# Fitting a nanobody to a plant SKP1-like protein

How does a binder grip a surface where greasy side chains, charged groups and exposed backbone lie side by side? Covering the greasy parts is favorable, but polar groups buried along with them need partners to replace water. This is the problem posed by a site formed from strands and helices on our target, a SKP1-like protein from flowering plants (Mesangiospermae).

Target sequence: MSTFKIITLKSCDDKIFEVEEAVAVQSQMIAHMVEDDCVDGEIPISNVTGAILAKVIEYCEKHLVNPDVDGDSSSSTEDELKNWDAEFMKKMDRDMLFALIMAANYLNTKDLLDLICQTIADMIKGFSVDEVRTFFNIQNDFTPEEEAEIRAETEWAFE

Starting nanobody: EVQLLESGGGLVQPGGSLRLSCAASGFTVDDYGMSWVRQAPGKGPEWVSGIIGGAYTIYYADSVKGRFTISRDNSKNTLYLQMNSLRAEDTAVYYCARDDDNGDYGVGGLAYRGQGTLVTVSS

Predicted starting complex, target first:
Amino acid sequence: MSTFKIITLKSCDDKIFEVEEAVAVQSQMIAHMVEDDCVDGEIPISNVTGAILAKVIEYCEKHLVNPDVDGDSSSSTEDELKNWDAEFMKKMDRDMLFALIMAANYLNTKDLLDLICQTIADMIKGFSVDEVRTFFNIQNDFTPEEEAEIRAETEWAFE
Amino acid sequence: EVQLLESGGGLVQPGGSLRLSCAASGFTVDDYGMSWVRQAPGKGPEWVSGIIGGAYTIYYADSVKGRFTISRDNSKNTLYLQMNSLRAEDTAVYYCARDDDNGDYGVGGLAYRGQGTLVTVSS
């Protein structure tokens, strides 16, 4: 029995990723396809570019089973992973965060989606309504009351 | 100072093979995502193949999958691209690139790339 099955993913801009199955199934979308024996060749990942898909895969590989597990200690390993997550998110500009949240939602990678949402929540903490609108690039069609309601609903969803 | 030096290009017949090398200095190749990007005459940059930073996942453009193999040798701090079954459309200047911290994965003006090495595939 092979211990390393490869799942082939194809981004919307035609990049081909050869991903270990254990990494790929951190996406519930892909896990469902594998469970249903629906994987036959390349899995097209619509609306996710190779650049963004690479970021998703990088996260999933780091979190696949802590590669430091054969060492001792869950506590120091957990701290290292938290530091890695912080550095990983720190490198993302706004446009990448938005693209990454869309990709994480599409692929249903819950831990990554939670990390991104928490990162955004932390970034906008204390922002005025106007600053939130600028951050999300919301267009001018909303009244002040609508902007306040959207902000309130959005804050709830990010917590 | 980050430096990347590509080598191994040349003139080769269709169906032939070449191995490109990229010697890196100023950083450890294992710590970063690394890519090969090519630019054909009159075209924009095209993302060819890469290694995801600190990981084992490798990617390829669909057009080179099965023909090109990317690898790295951390003891020599060097990235490689083995190109087999070369076609005329593979003719380009090939650049080794480090994917920077601000997420310039893929094509575009990569902050850290070398001077490039020319690969010409012609009868």
């Amino acid at each position: 029995m092979s211990t390393f099955k490869i799942i082939t993913l194809k981004s919307c801009d035609d990049k081909i990723f050869e991903v270990e199955e254990a990494v790929a199934v951190q996406s519930q979308m892909i896990a469902h396809m594998v469970e249903d024996d629906c994987v036959d060749g390349e899995i097209p990942i619509s609306n996710v570019t190779g650049a963004i898909l690479a970021k998703v895969i990088e996260y999933c590989e780091k979190h696949l089973v802590n590669p430091d597990v054969d060492g001792d200690s869950s506590s120091s390993t957990e701290d290292e992973l938290k530091n890695w997550d912080a550095e990983f998110m720190k490198k993302m500009d706004r446009d990448m965060l938005f693209a990454l949240i869309m990709a994480a939602n599409y692929l249903n990678t819950k831990d990554l989606l939670d990390l991104i949402c928490q990162t955004i929540a932390d970034m906008i903490k204390g922002f005025s309504v106007d600053e939130v609108r600028t951050f999300f690039n919301i267009q001018n069609d909303f009244t002040p009351e609508e902007e306040a309601e959207i902000r309130a609903e959005t804050e709830w969803a990010f917590e | 100072e980050v430096q990347l030096l590509e080598s191994g290009g040349g003139l080769v017949q269709p169906g032939g093979s070449l191995r490109l090398s990229c010697a890196a200095s100023g950083f450890t190749v294992d710590d970063y995502g690394m890519s090969w990007v090519r630019q054909a005459p009159g075209k924009g940059p095209e993302w060819v193949s890469g290694i995801i930073g600190g990981a084992y996942t490798i990617y390829y453009a669909d057009s080179v999958k099965g023909r090109f193999t990317i690898s790295r040798d951390n003891s020599k701090n060097t990235l490689y691209l083995q190109m087999n079954s070369l076609r005329a459309e593979d003719t380009a200047v090939y650049y080794c690139a480090r994917d920077d911290d601000n997420g310039d994965y893929g094509v575009g003006g990569l902050a850290y790339r070398g001077q490039g090495t020319l690969v010409t595939v012609s009868s």

All structures and outcomes here are computed predictions, so real binding may differ. Residues are numbered sequentially along each chain, without an antibody numbering scheme.

Initially, the binder's CDR2 loop lies against target Phe17, Val19 and a helix bearing Ala54, Ile57, Glu58 and Glu61. Binder Ile58 and Tyr60 pair their backbones with target Glu18 and Ile16, while Asp101 in the binder's CDR3 loop forms a salt bridge with target Lys91. Each variant is built on and compared with the reference, the best design so far.

## Variant 1: T57N

Would T57N likely compromise the binder's hold on the target?

Prediction: Yes, probably severely. Binder Thr57 nestles against target Val19 and Ile57 and hydrogen-bonds to Glu61 through both backbone and side chain. With asparagine, no reliable binding arrangement emerges. Asparagine can hydrogen-bond, but it lacks threonine's methyl group and branched shape, which this partly greasy spot may require.

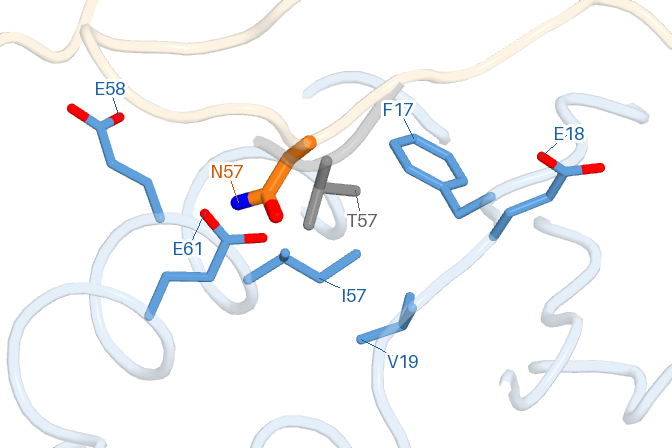
T57N overlaid on the reference pose, with the old side chain gray, the new one orange, and target residues including Val19, Ile57 and Glu61 blue. Here and below, any dashes link polar atoms that lie close in one sampled model; some don't hold up in repeat predictions, and the text doesn't count them.

## Variant 2: I52Y

Does I52Y hurt binding?

Prediction: Yes, modelled binding suffers greatly. Ile52 in CDR2 fits among target Phe17, Ala54, Ile57 and Glu58. With tyrosine, the binder cannot be placed confidently, perhaps because the ring is too large for this space between strand and helix.

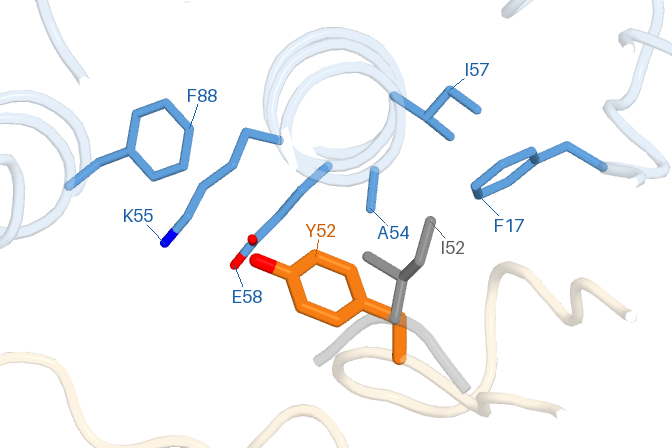
I52Y overlaid on the reference pose, near target Phe17, Ala54, Ile57 and Glu58.

## Variant 3: N102D

What is the call on N102D: keep, cut, or indifferent?

Prediction: Keep; expected binding improves. Asn102 in CDR3 has no steady partner, whereas aspartate grazes target Lys91 and Met96. Its negative charge plausibly suits that lysine. Binder Gly54 also gains a backbone hydrogen bond to target Glu61, and binder Tyr105 settles against target Ala54. This becomes the reference.

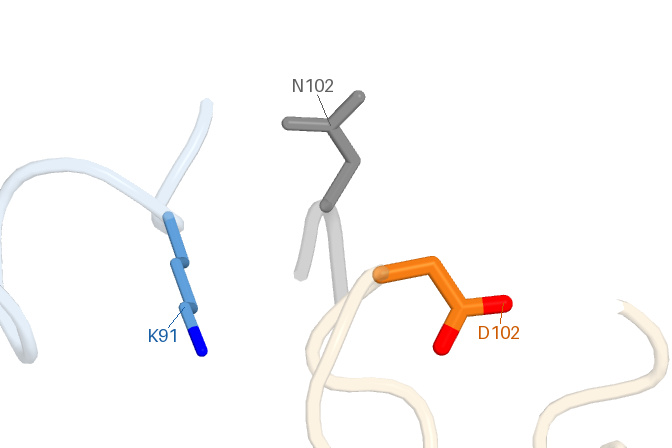
N102D beside target Lys91.

## Variant 4: L110Y

Would L110Y loosen the binder's hold?

Prediction: Yes, it likely would. Neither side chain at this CDR3 position steadily touches the target, yet binder Gly54 loses its hydrogen bond to target Glu61. The effect may be indirect, through loop shape.

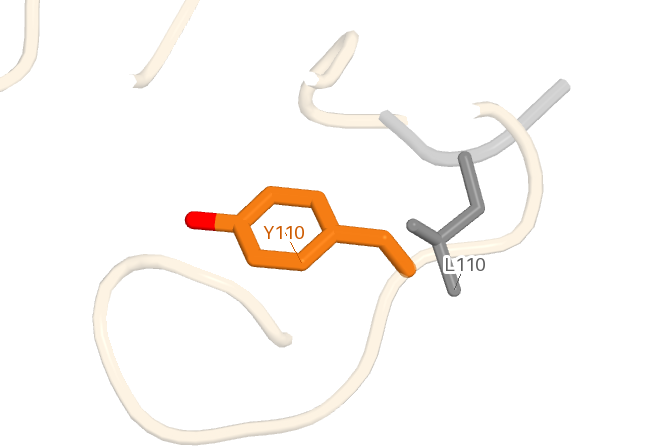
L110Y, with no target residue close enough to draw.

## Variant 5: Y105N

Does Y105N harm binding?

Prediction: Yes, computed binding weakens. Tyr105 in CDR3 rests on target Ala54 and Lys55 and hydrogen-bonds to Glu58. Asparagine, probably too short to reach, keeps none of these contacts. The bond from binder Gly54 to target Glu61 also disappears.

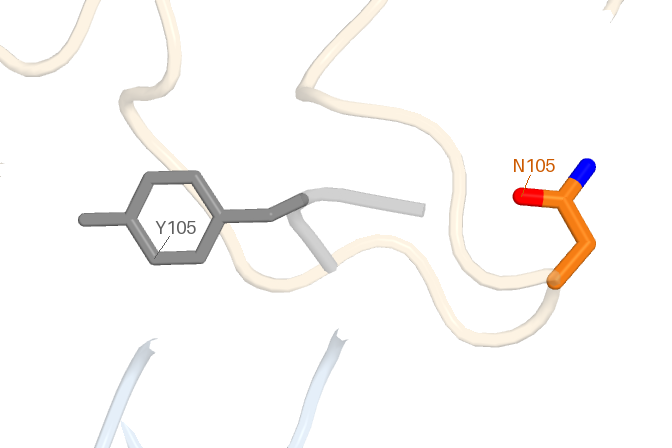
Y105N, with the old binder overlaid on the new pose and no target residue close enough to draw.

## Variant 6: Y56D and I58P

Keep, cut, or indifferent for Y56D with I58P?

Prediction: Cut; expected binding worsens sharply, leaving no dependable pose. In the reference, binder Tyr56 lies against target Glu20, Val23, Glu61 and Leu64, and binder Ile58 pairs with the backbone of target Glu18. Aspartate may repel the glutamates, while proline, lacking an amide hydrogen, may disrupt strand pairing. Either could be responsible.

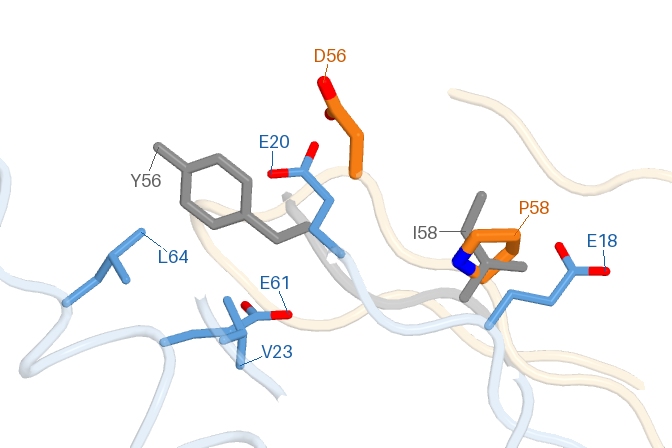
Y56D and I58P overlaid on the reference pose, near target Glu18, Glu20 and Glu61.

## Variant 7: I52S

Would I52S likely compromise the binder's grip?

Prediction: Yes, a large loss is expected, and the binder's placement becomes uncertain. Small, polar serine probably cannot replace isoleucine's packing against target Phe17, Ala54, Ile57 and Glu58. Together with I52Y, this suggests a need for a medium-sized hydrophobic side chain.

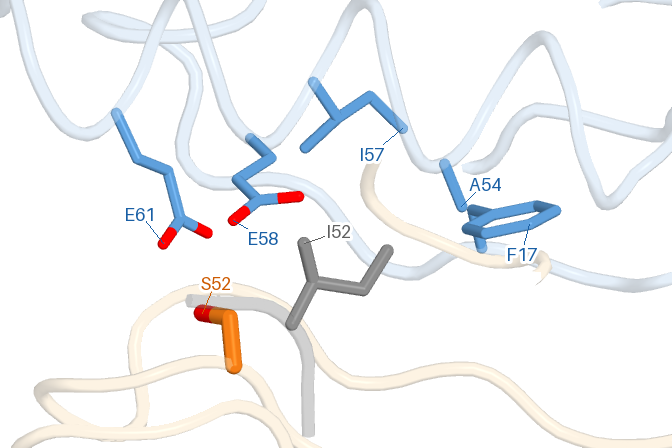
I52S overlaid on the reference pose, near target Phe17, Ala54 and Ile57.

## Variant 8: G53A and Y105A

Do G53A and Y105A together hurt binding?

Prediction: No, they help modelled binding greatly. In CDR2, Gly53 brushes target Glu61, while Ala53 brushes target Glu58. Binder Ala105 trades tyrosine's contacts for one with target Ala51.

The surrounding interface shifts too. Binder Ala55 and Tyr59 gain packing against target Glu61 and Ala54, respectively, and binder Lys65 forms a salt bridge with target Glu42. Binder Gly54 loses its hydrogen bond, while binder Tyr56 and Thr57 lose some packing. The loops may seat better overall, but neither substitution can be credited alone. Both enter the reference.

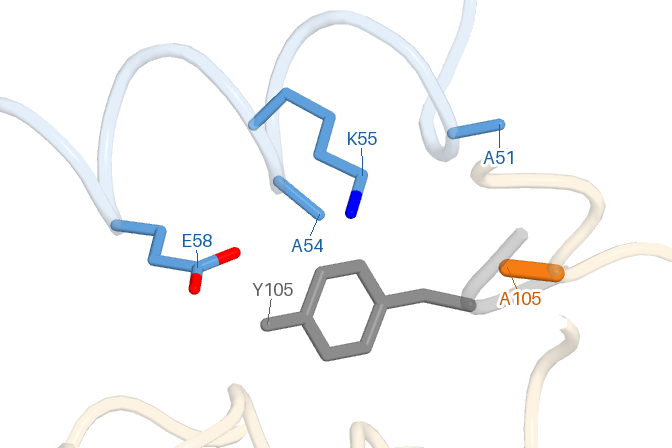
Y105A near target Ala51, Ala54, Lys55 and Glu58.

## Variant 9: I58V

What is the call on I58V: keep, cut, or indifferent?

Prediction: Keep; computed binding improves. Val58 in CDR2 retains the backbone hydrogen bond with target Glu18 and now also packs against it. Binder Lys65 switches its salt bridge from target Glu42 to Glu18. Valine suits a strand as isoleucine does, and its smaller size may let these neighbors settle closer. This becomes the reference.

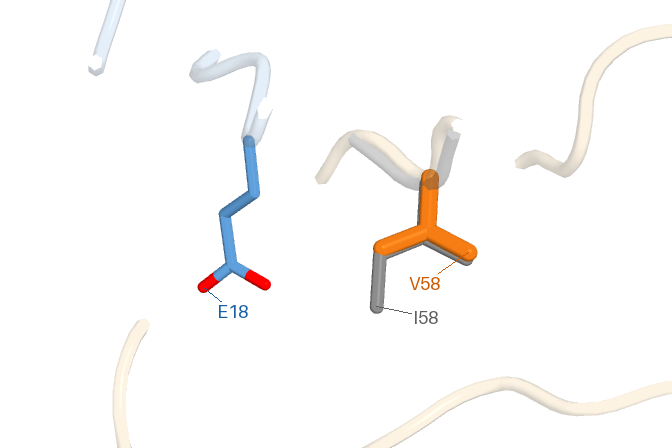
I58V beside target Glu18.

## Variant 10: Y59I

Would Y59I weaken the binder's hold?

Prediction: Unlikely; the hold probably stays about the same. Tyr59 in CDR2 touches target Lys15, Phe17 and Ala54, whereas isoleucine reaches only Phe17. Binder Ile52, Tyr56 and Thr57 also shed contacts, so the contacts do not explain the level result. The reference keeps tyrosine.

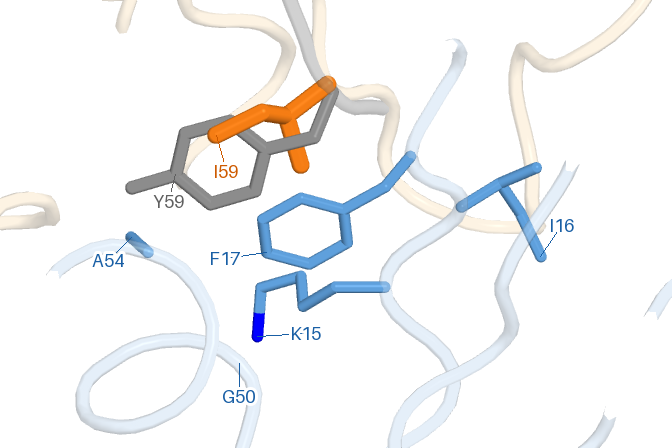
Y59I near target Lys15, Phe17 and Ala54.

## Variant 11: Y59E and A105Y

Do Y59E and A105Y hurt binding?

Prediction: Yes, modelled binding falls steeply, with no convincing complex. Binder Glu59 would put a charge against hydrophobic target Phe17. Binder Ala105 has no steady contact in this reference, and tyrosine may no longer fit there. The two effects cannot be separated.

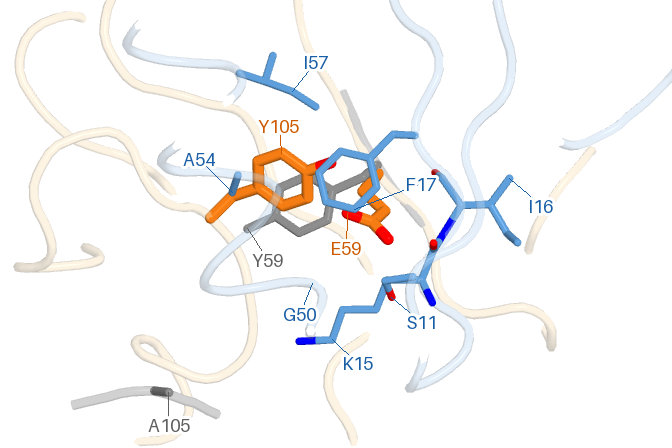
Y59E and A105Y overlaid on the reference pose, near target Lys15, Phe17 and Ala54.

## Variant 12: Y56E and Y59F

Keep, cut, or indifferent for Y56E with Y59F?

Prediction: Cut; expected binding is far worse and the pose unreliable. Binder Tyr56 bonds through its backbone to target Glu61, so glutamate could bring like charges together. Binder Phe59 preserves the ring that meets target Phe17. Y56E is therefore the likelier cause, though it is not tested alone.

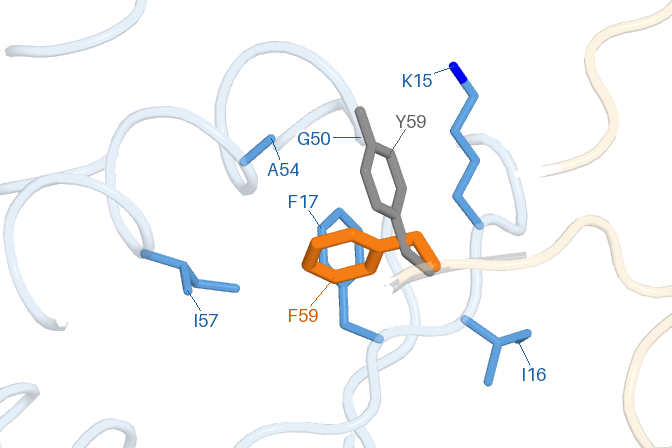
Y59F overlaid on the reference pose, near target Lys15, Phe17 and Ala54.

## Variant 13: Y59S

Would Y59S likely compromise the hold on the target?

Prediction: Yes, a weaker hold is expected. Serine still touches target Phe17 but loses Lys15 and Ala54. Isoleucine loses the same partners without penalty, which suggests that hydrophobic bulk matters at binder position 59.

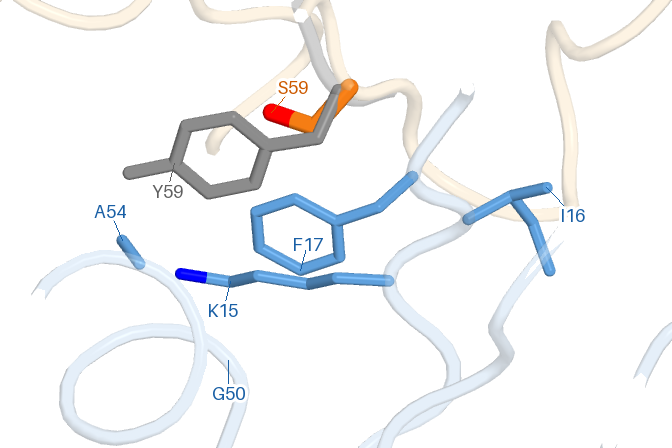
Y59S near target Lys15, Phe17 and Ala54.

## Variant 14: T57G

Does T57G harm binding?

Prediction: Yes, computed binding drops sharply, and no trustworthy pose remains. Glycine removes the side chain that touches target Val19 and Ile57 and hydrogen-bonds to Glu61. It may also make CDR2 too flexible.

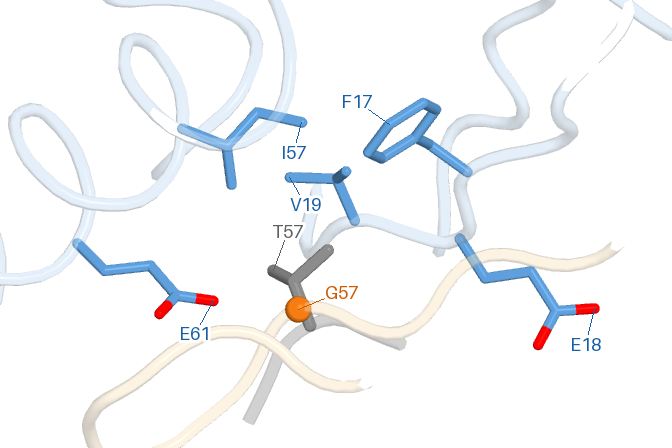
T57G near target Val19, Ile57 and Glu61.

## Variant 15: T57R

What is the call on T57R: keep, cut, or indifferent?

Prediction: Cut; modelled binding is much worse and the binder's position uncertain. Arginine might seem a natural partner for target Glu61, but it probably cannot fit where threonine tucks against target Val19 and Ile57.

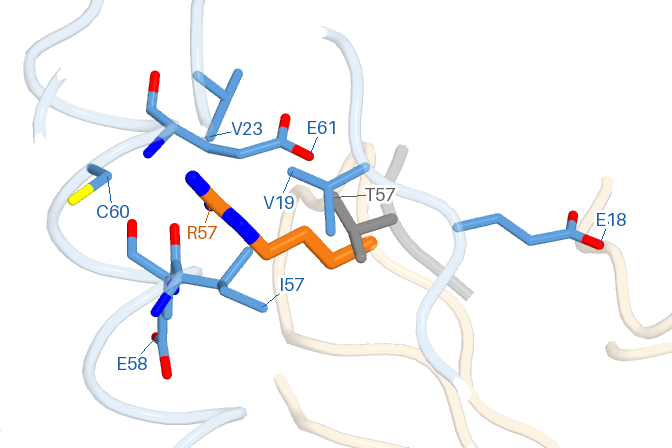
T57R overlaid on the reference pose, near target Val19, Ile57 and Glu61.

## Variant 16: T57K and V58H

Would T57K with V58H loosen the binder's grip?

Prediction: Yes, probably drastically, with no credible pose. Lysine sacrifices threonine's compact shape and its hydroxyl beside target Glu61, while histidine replaces the valine against target Glu18. The other substitutions at binder position 57 point toward lysine as the cause, but histidine may contribute.

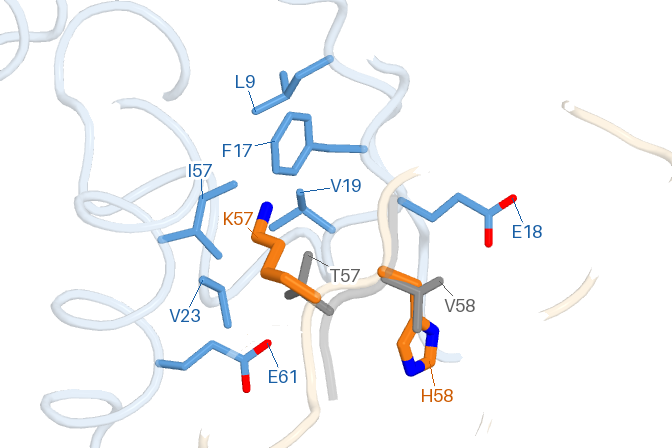
T57K and V58H overlaid on the reference pose, near target Glu18, Val19 and Glu61.

## Variant 17: V58R

Does V58R hurt binding?

Prediction: No, expected binding is essentially unchanged. Arginine loses valine's packing against target Glu18 and forms no salt bridge, but the backbone hydrogen bond survives. That pairing may matter more than the side chain. The reference keeps valine.

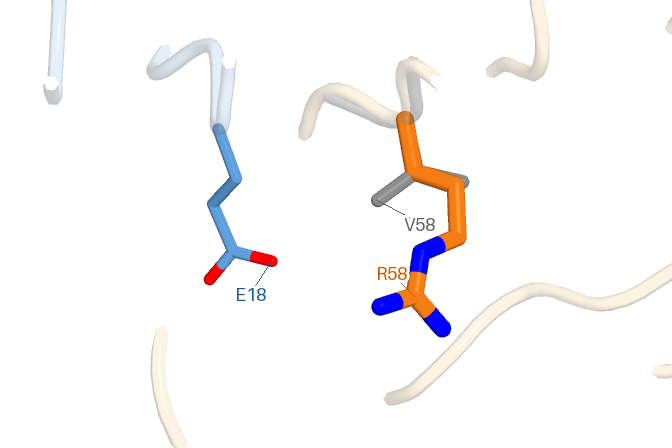
V58R beside target Glu18.

## What this target asks of a binder

The best design is variant 9, carrying G53A, I58V, N102D and Y105A. It is predicted to bind far better than the start, with a confidently modelled interface.

Final sequence: EVQLLESGGGLVQPGGSLRLSCAASGFTVDDYGMSWVRQAPGKGPEWVSGIIAGAYTVYYADSVKGRFTISRDNSKNTLYLQMNSLRAEDTAVYYCARDDDDGDAGVGGLAYRGQGTLVTVSS

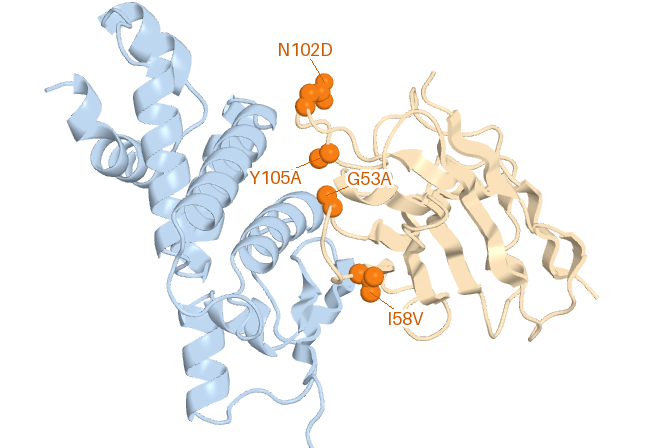
The final complex, with the target pale blue, the binder pale orange, and side chains that differ from the start as orange spheres.

The predictions favor an interface carried by the binder's CDR2, with isoleucine at 52 for hydrophobic packing and compact threonine at 57 to combine packing with hydrogen bonding to target Glu61. Binder positions 58 and 60 pair with the target's strand, with valine or arginine serving at 58, while 59 prefers the bulk of tyrosine or isoleucine against target Phe17.

Around this core, they favor complementary charges: binder Lys65 by target Glu18, and binder Asp101 and Asp102 by target Lys91. Alanines at binder positions 53 and 105 are favored as a pair.

In the binder, the predictions argue against replacing Ile52 or Thr57, and against serine at 59, asparagine at 105 or tyrosine at 110. Acidic residues at 56 or 59 and proline at 58 also look risky, although that evidence comes only from paired substitutions.